Side-chain substitutions in a minibinder directed at a PepSY domain-containing protein

The target is a PepSY domain-containing protein from Pseudomonadota, or possibly one domain of it, with the sequence: MMRTILLASVLVAASATFAFGDTPGPDWISKEALIKKLEGQGYSAIKAEADDGYWEGKAVKDGKIIEFNADPKTGEITKSEPDDGD

The starting design is an 81-residue helical minibinder with the sequence: SMRNEVERLLKEAFALVRKTLAMAYKKGLKLTAEQQKAIQLLLETESMFKKGTMSYRRAIKILKKLVPMLKRNVREVAAVQ

This is the structural model for those sequences.
């Protein structure tokens, strides 16, 4: 539940580091804007996070859980593959 | 152990989600907002657990509440003609 409230603390991440890490850059598309863009492309249940200079995460599309990477500035999907399960 | 319990619950939860998605797709159904929220919470919980930002005890608590919601999703989609 309170897991979602932590998204409001983006400003803390920007103030916390001079070293590069898993923090979105100041010129990246926001997580909210990324989610809205992907929803318009038929994705849902989107979980996205900044990692190694890209947005990456999981979502639902076409009846499957999809694992994806997206361009940090534009939100364009640059990698997409089904999340396999046994 | 608590690690084994988390892994068991995650495996069960993902199986339920895959079942729901497969049935919905086959029937041409769009999931409701409530059904999508449950799936999104699972994905968030998995991410935080794997990153080490969520304790085993907290993950178990969330997943034990989430599994019944995911079972309900399966039943709701199965019941649509």
């Amino acid at each position: 539940m309170m897991r979602t409230i932590l998204l409001a603390s983006v400003l803390v991440a920007a103030s916390a580091t001079f070293a590069f890490g898993d923090t979105p850059g100041p010129d990246w598309i926001s997580k909210e804007a990324l989610i809205k863009k992907l929803e318009g492309q038929g994705y849902s249940a989107i979980k996205a996070e900044a990692d190694d200079g890209y947005w990456e995460g999981k979502a639902v599309k076409d009846g499957k859980i999809i694992e994806f990477n997206a361009d940090p500035k534009t939100g364009e999907i640059t990698k997409s593959e089904p999340d396999d399960g046994d | 152990s608590m690690r084994n319990e988390v892994e068991r619950l995650l495996k069960e939860a993902f199986a339920l989600v895959r079942k729901t998605l497969a049935m919905a797709y086959k029937k041409g159904l769009k999931l409701t907002a409530e059904q999508q929220k449950a799936i999104q919470l699972l994905l968030e919980t998995e991410s935080m657990f794997k990153k080490g930002t969520m304790s085993y005890r907290r993950a178990i608590k969330i997943l034990k509440k989430l599994v019944p919601m995911l079972k309900r999703n399966v039943r709701e989609v199965a019941a649509v003609q």

The site on the target spans strands and neighbouring loops. The strands present the nonpolar Val60 and Ile65 together with the charged Lys47, Glu49, Lys58 and Lys64, while the loops contribute Ala45, Ile46, Asp62, Gly63, Asp83 and Asp84. Helix 1 of the starting binder lies against the target stretch from Val60 to Ile65 and reaches Asp83 and Asp84. Helix 2 meets the target from Ala45 to Glu49 and at Lys58.

All structures and binding outcomes described here are computed, and none is measured. Each step makes one or more substitutions in the template, meaning the best design up to that point, and is compared with it.

Step 1. The substitution L21W enlarges Leu21, a residue of binder helix 1 that rests against target Val60, Gly63 and Lys64. After L21W, the predicted affinity for the target is much lower, and the template is unchanged. The variant has no reliable bound arrangement from which to read contacts. Since glycine has no side chain, position 21 approaches the target backbone directly at Gly63, and an indole ring probably needs more room than this surface allows.

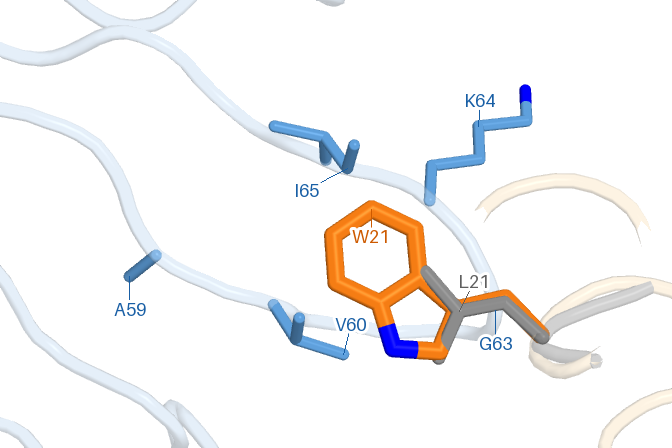
L21W is overlaid on the template pose near target Val60, Gly63 and Lys64, with the old side chain in gray, the new one in orange and target residues in blue. In every panel, a dashed line is a polar contact in that particular model; the text counts only contacts that most of the models share.

Step 2. L41T places a small polar residue at Leu41 of binder helix 2, which has no consistent contact with the target. The L41T form of the binder is predicted to grip the target about as tightly, and it is not carried forward. Thr41 also stays out of the interface, which likely explains why the change in size and polarity matters so little.

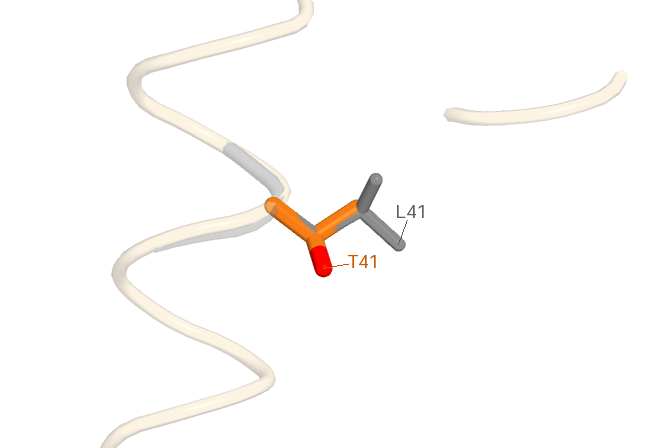
L41T is shown in close-up, with no target residue near enough to be drawn.

Step 3. E46A removes the carboxylate of Glu46 in binder helix 2, which forms a salt bridge with target Lys58. The computed consequence is that binding worsens sharply, so the template keeps Glu46. The variant cannot be placed on the target with confidence. Alanine is well suited to helices, so the loss more plausibly arises at the interface: a methyl group is too short to reach the lysine and cannot balance its charge.

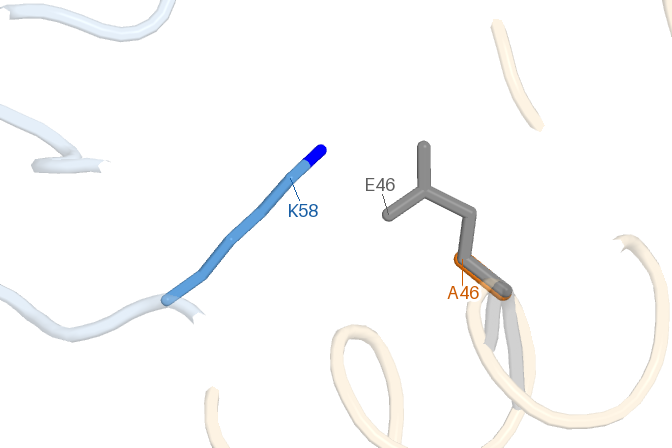
E46A is overlaid on the template pose beside target Lys58.

Step 4. V17Y introduces an aromatic ring at Val17 of binder helix 1, whose compact side chain touches target Ile65. After V17Y, the modelled affinity is far lower, and the valine stays. No dependable complex emerges. Valine and isoleucine can make a close nonpolar fit, and the much longer tyrosine may hold the helix away from the strand or bury its hydroxyl without a partner.

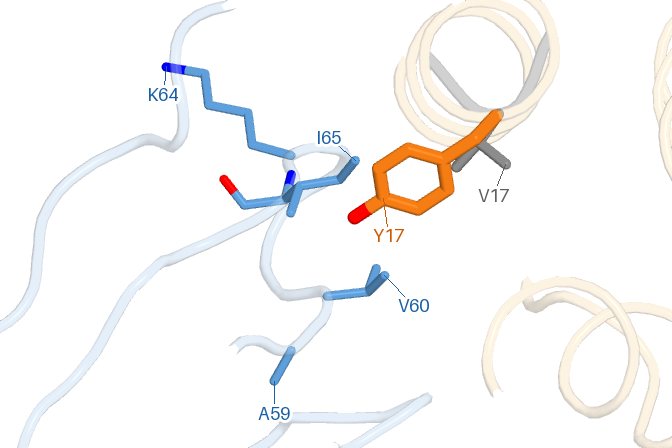
V17Y is overlaid on the template pose with target Ala59, Val60, Lys64 and Ile65.

Step 5. R18W replaces Arg18 of binder helix 1. The arginine lies against target Ile65 and Asp84, forms a salt bridge with Asp83 and donates a hydrogen bond to the Asp83 backbone. The R18W form is expected to hold the target far less tightly and is set aside. Its position on the target is uncertain. Tryptophan offers ample nonpolar surface, but it is neutral and rigid, and probably cannot stand in for a flexible cation at this acidic loop.

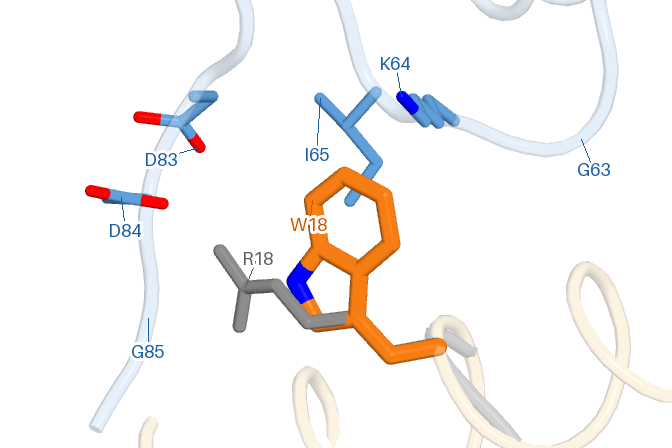
R18W is overlaid on the template pose near target Ile65, Asp83 and Asp84.

Step 6. R18P and E46L together replace binder Arg18, which pairs with target Asp83, and binder Glu46, which pairs with target Lys58. Predicted binding worsens greatly, and neither substitution is kept. The modelling yields no trustworthy interface. Neither new residue can form a salt bridge, and proline, which lacks a backbone amide hydrogen, may also distort helix 1. The share of each substitution in the loss cannot be separated.

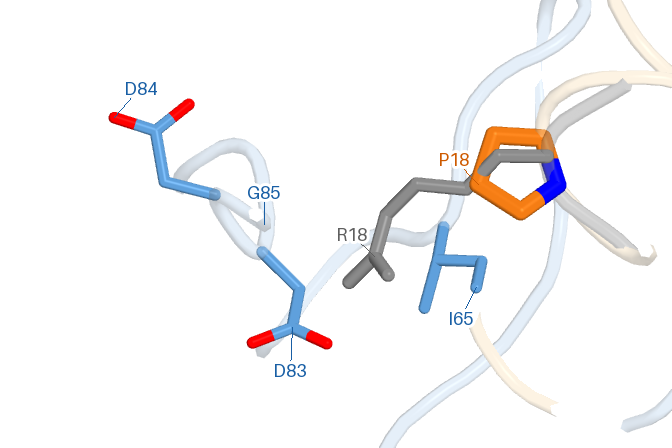
R18P is overlaid on the template pose with target Ile65, Asp83, Asp84 and Gly85.

Step 7. R18L and E46F put hydrophobic residues at the same binder positions, the charged partners of target Asp83 and Lys58. After these substitutions, the computed affinity is much lower, and the template stands. The bound geometry is again unresolved. Leucine is a good helix former, so a loss occurs here even without proline. This suggests that nonpolar surface does not make up for the missing charge pairs, although neither substitution is tested alone.

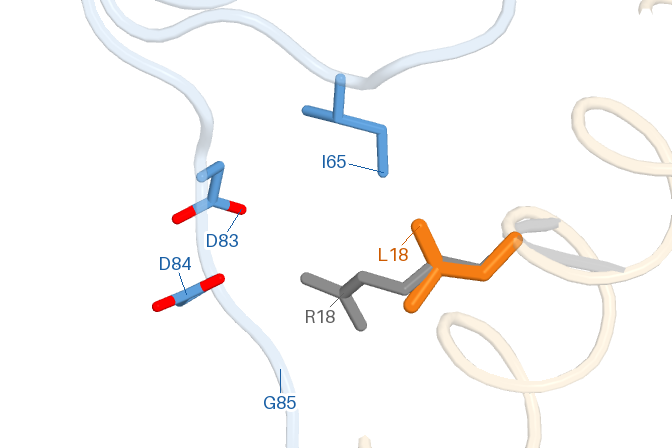
R18L is overlaid on the template pose beside target Ile65 and Asp83 to Gly85.

Step 8. Y25H puts a smaller aromatic ring at Tyr25 of binder helix 1, which leans on the target loop residues Asp62 and Gly63. The Y25H form is modelled as gripping the target about as tightly, and the template retains tyrosine. His25 touches the same residues. Either flat ring appears able to cover this loop, with no evident need for the tyrosine hydroxyl.

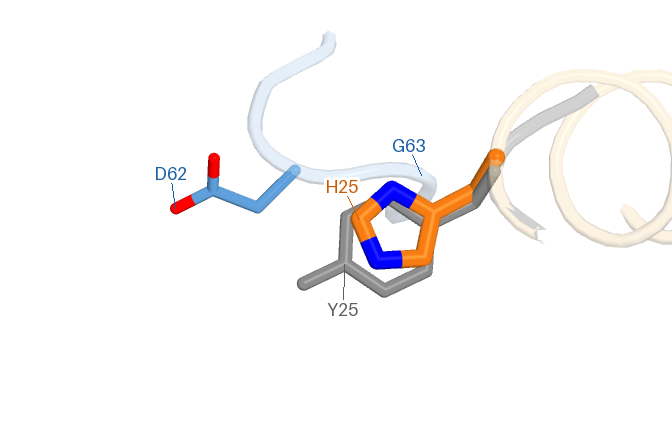
Y25H is shown with target Asp62 and Gly63.

Step 9. L21F exchanges binder Leu21, in contact with target Val60, Gly63 and Lys64, for phenylalanine. The predicted consequence is a severe weakening of binding, and the substitution is dropped. No convincing placement of the variant is obtained. Phenylalanine preserves the nonpolar character of leucine, so this result and that of L21W point to size and shape as the likely constraints.

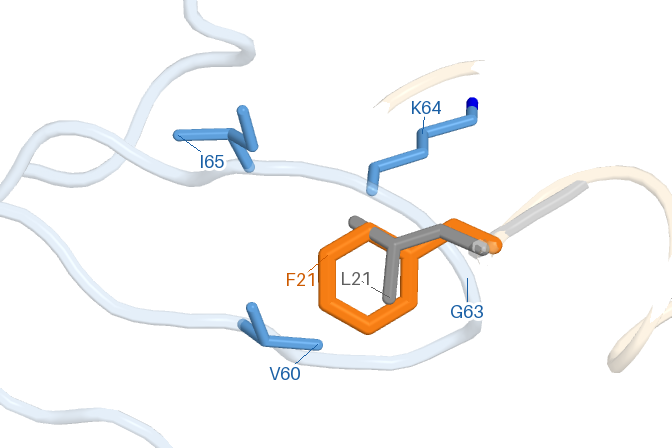
L21F is overlaid on the template pose with target Val60, Gly63, Lys64 and Ile65.

Step 10. L43E and I62D make two hydrophobic binder residues acidic. Leu43 in helix 2 lies against target Lys58, whereas Ile62 in helix 3 has no regular target contact. After the pair, the expected affinity is far lower, and both are discarded. The complex is too uncertain for contacts to be assigned. Binder Glu43 may lose nonpolar packing and be costly to strip of water, while binder Asp62 may disturb the helical fold. Either or both could be responsible.

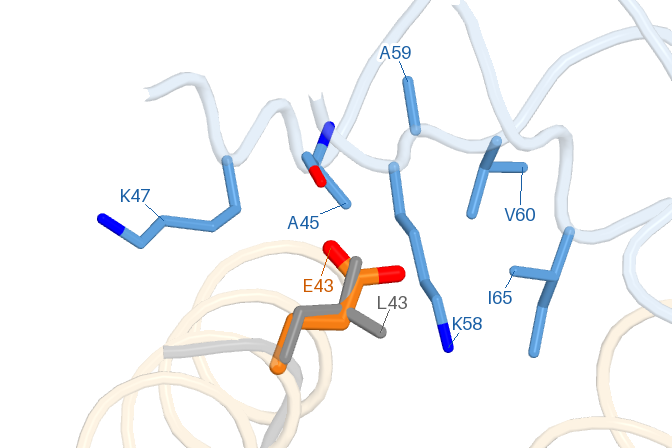
L43E is overlaid on the template pose near target Lys47, Lys58, Ala59 and Val60.

Step 11. E44Y and K51N alter two charged residues of binder helix 2. Glu44 touches target Lys47 without forming a salt bridge, and Lys51 both contacts and forms a salt bridge with target Glu49. This form of the binder is predicted to grip the target much more tightly and becomes the template, carrying both substitutions. The binder shifts on the target: Tyr44 lies against target Leu11 and Lys47, binder Ser47 gains a contact with target Lys47, and Asn51 has no steady partner. An aromatic ring against a leucine and the hydrocarbon stem of a lysine is a plausible source of the gain, but this step does not separate it from the effect of K51N.

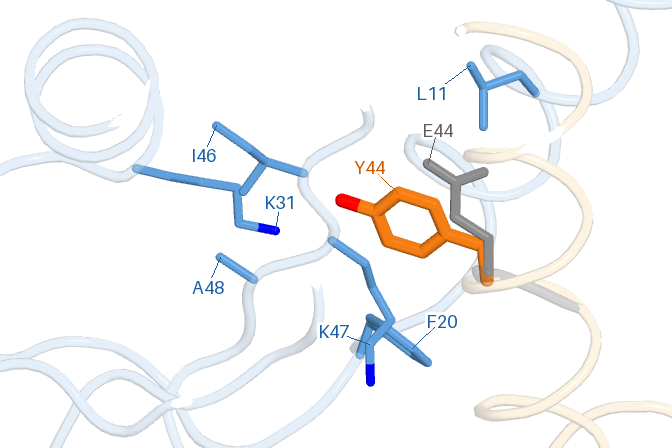
E44Y is shown in the variant's pose with target Leu11, Phe20, Lys31 and Lys47.

Step 12. Y44Q replaces binder Tyr44, which touches target Leu11 and Lys47, with a neutral amide. Modelled binding worsens markedly, and Tyr44 is retained. The binder shifts again, and Gln44 keeps the contact with Lys47 but not that with Leu11. Because binder Asn51 is present in both designs, the comparison shows that tyrosine matters in this template, perhaps through its reach to Leu11 and the orientation that goes with it.

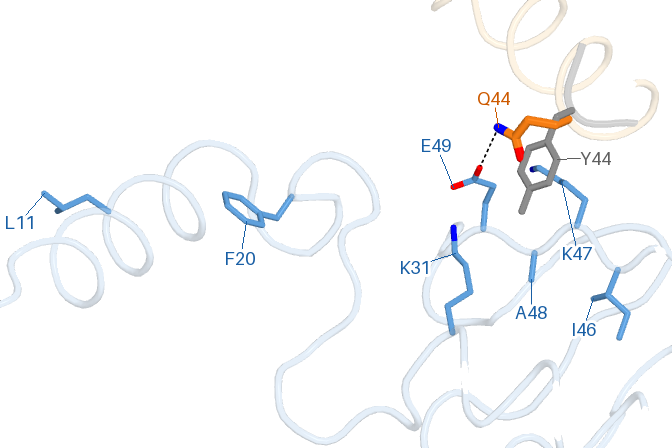
Y44Q is shown with target Leu11, Phe20, Lys31 and Ile46 to Glu49.

Step 13. M69T shortens Met69 of binder helix 3, which in the current template touches target Leu7. After M69T, the predicted affinity is essentially the same, and the template keeps methionine. Thr69 makes no lasting contact with the target. The Leu7 contact lies outside the main site and seems to contribute little, a reminder that residues can touch in a model without supporting the complex.

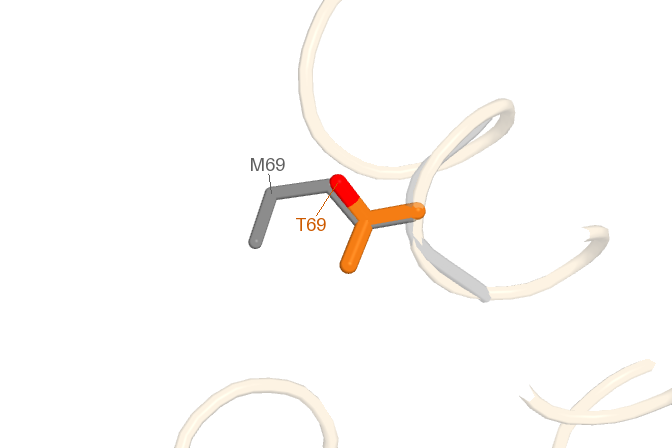
M69T is shown in close-up, with no target residue within drawing range.

Step 14. R18E reverses the charge of binder Arg18, which contacts target Ile65 and holds Asp83 through a salt bridge and a backbone hydrogen bond. The R18E form is computed to grip the target far less tightly and is not adopted. It settles into no well-supported binding mode. Glutamate cannot donate the hydrogen bond and is probably repelled by target Asp83 and Asp84. Taken with the earlier variants at position 18, this suggests that neither bulk nor polarity alone replaces what arginine supplies.

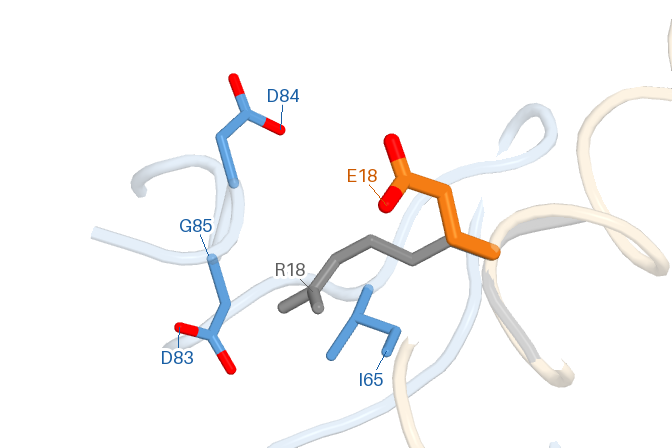
R18E is overlaid on the template pose with target Ile65, Asp83, Asp84 and Gly85.

Step 15. L43F introduces a phenyl ring at binder Leu43, which now lies against target Lys47 and Lys58. The modelled consequence is that binding improves, and the variant becomes the template. Phe43 keeps both lysine contacts and extends to target Ala45, Ala59, Val60 and Ile65. These residues and the lysine stems apparently form a nonpolar patch that leucine covers only in part. The same exchange has the opposite predicted effect at position 21, so the value of an aromatic ring seems to depend on the space available.

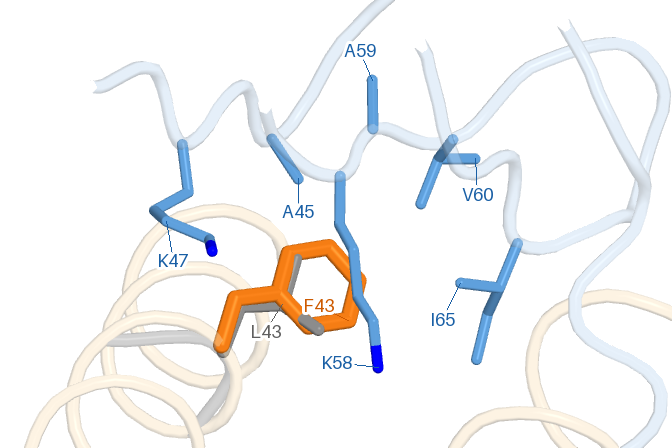
L43F is shown with target Ala45, Lys47, Lys58, Ala59, Val60 and Ile65.

Step 16. L21V shortens binder Leu21 where it meets target Val60, Gly63 and Lys64. After L21V, the computed affinity is higher, and the substitution enters the template. Val21 touches the same target residues, and the differences appear on helix 2. Binder Gln36 now lies against target Ala45 and hydrogen bonds to its backbone, while binder Phe43 loses contact with Ala45 and Val60. The smaller side chain may let the helices seat more favourably, an interpretation consistent with the results for tryptophan and phenylalanine at position 21.

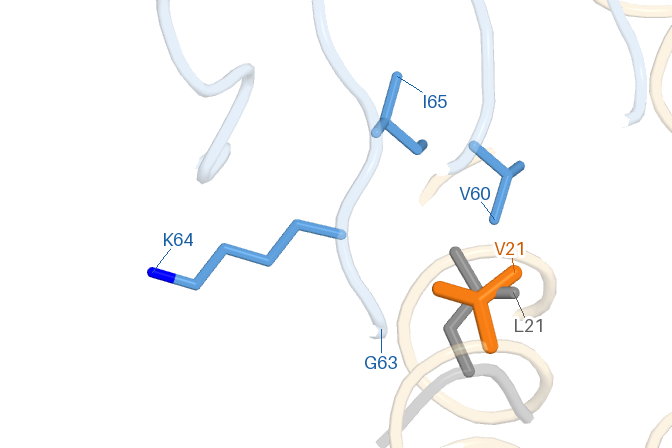
L21V is shown with target Val60, Gly63, Lys64 and Ile65.

Step 17. I39D places a carboxylate at Ile39 of binder helix 2, which rests on target Ala45. The I39D form is expected to hold the target less tightly, so isoleucine remains. Asp39 only grazes target Ala45 and Val60. Binder Gln36 gains a contact with target Ser44, and binder Phe43 regains Ala45 and Val60, but these additions do not offset the change. A short, charged side chain is probably a poor match for nonpolar neighbours that offer it no countercharge.

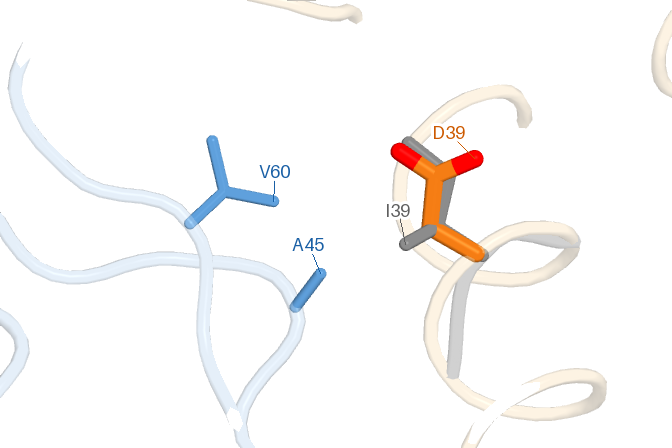
I39D is shown in the variant's pose with target Ala45 and Val60.

Step 18. F14Q and E46I change binder Phe14 in helix 1, which lies against target Ile65, and binder Glu46, the salt-bridge partner of target Lys58. Predicted binding worsens, and neither is carried forward. Gln14 makes only glancing contact with target Ile65 and Asp83, and Ile46 just brushes Lys58. Both the weaker nonpolar contact and the missing charge pair may contribute, in unknown proportions. The loss is milder than in the earlier variants lacking Glu46, possibly because this template has more support elsewhere.

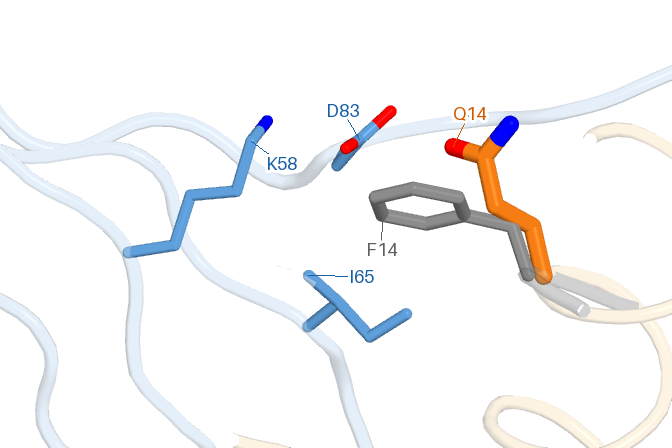
F14Q is shown with target Lys58, Ile65 and Asp83.

Step 19. Y44Q is applied to the current template, in which binder Tyr44 contacts target Lys47. After Y44Q, the modelled affinity is about the same, and the template keeps tyrosine. Gln44 also touches Lys47, and binder Lys50 comes near the like-charged target Lys58 with no evident net cost. The contrast with step 12 may arise because Tyr44 no longer reaches target Leu11, leaving only a contact that glutamine can also make. The effect of a substitution can thus change as the surrounding design changes.

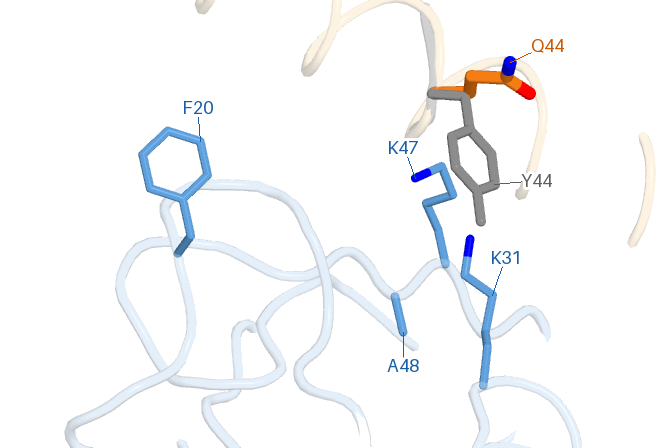
Y44Q is shown with target Phe20, Lys31, Lys47 and Ala48.

The best design overall is the template from step 16, which carries L21V, L43F, E44Y and K51N. It is predicted to bind far better than the starting design, and its interface is modelled with confidence. Its sequence is: SMRNEVERLLKEAFALVRKTVAMAYKKGLKLTAEQQKAIQLLFYTESMFKNGTMSYRRAIKILKKLVPMLKRNVREVAAVQ

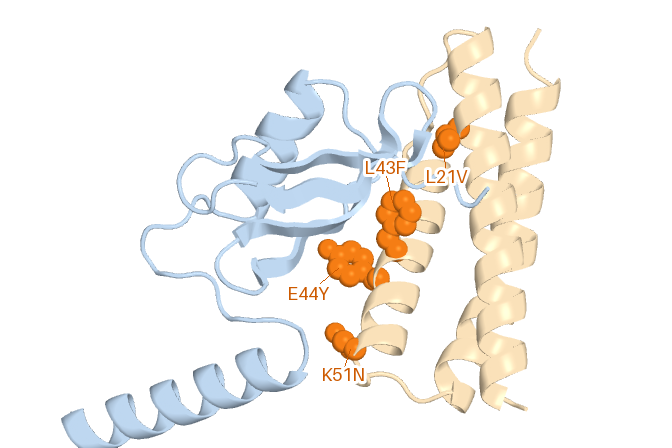
The whole final complex is shown with the target in pale blue, the binder in pale orange and the side chains that differ from the start as orange spheres.

Against this target, the predictions favour a closely fitted nonpolar centre flanked by matching charges. On binder helix 1, Phe14 and a compact Val17 cover target Ile65, and position 21 calls for a small aliphatic residue against target Val60, Gly63 and Lys64, with valine preferred to leucine. On helix 2, position 39 suits a nonpolar side chain beside target Ala45. Position 43 benefits from a phenyl ring, which spans target Lys47, Lys58, Ala59 and Ile65.

The favoured charges are binder Arg18, directed at target Asp83 and the backbone of that loop, and binder Glu46, paired with target Lys58. Binder Gln36 and Gln40 add modelled hydrogen bonds to the backbones of target Ala45 and Ile46, and binder Ser47 adds one to target Glu49, although none of these is varied. Tyrosine is the safer choice at binder position 44, since glutamine matches it only in the later template. Binder position 25 accepts tyrosine or histidine, positions 41 and 69 tolerate threonine, and the best design does without a salt bridge from position 51.

The predictions disfavour aromatic bulk at binder positions 17 and 21, an acidic residue at 39, and every tested replacement of Arg18 or Glu46. Glutamine at 14 and acidic residues at 43 and 62 also warrant caution, although the evidence against them comes only from paired substitutions.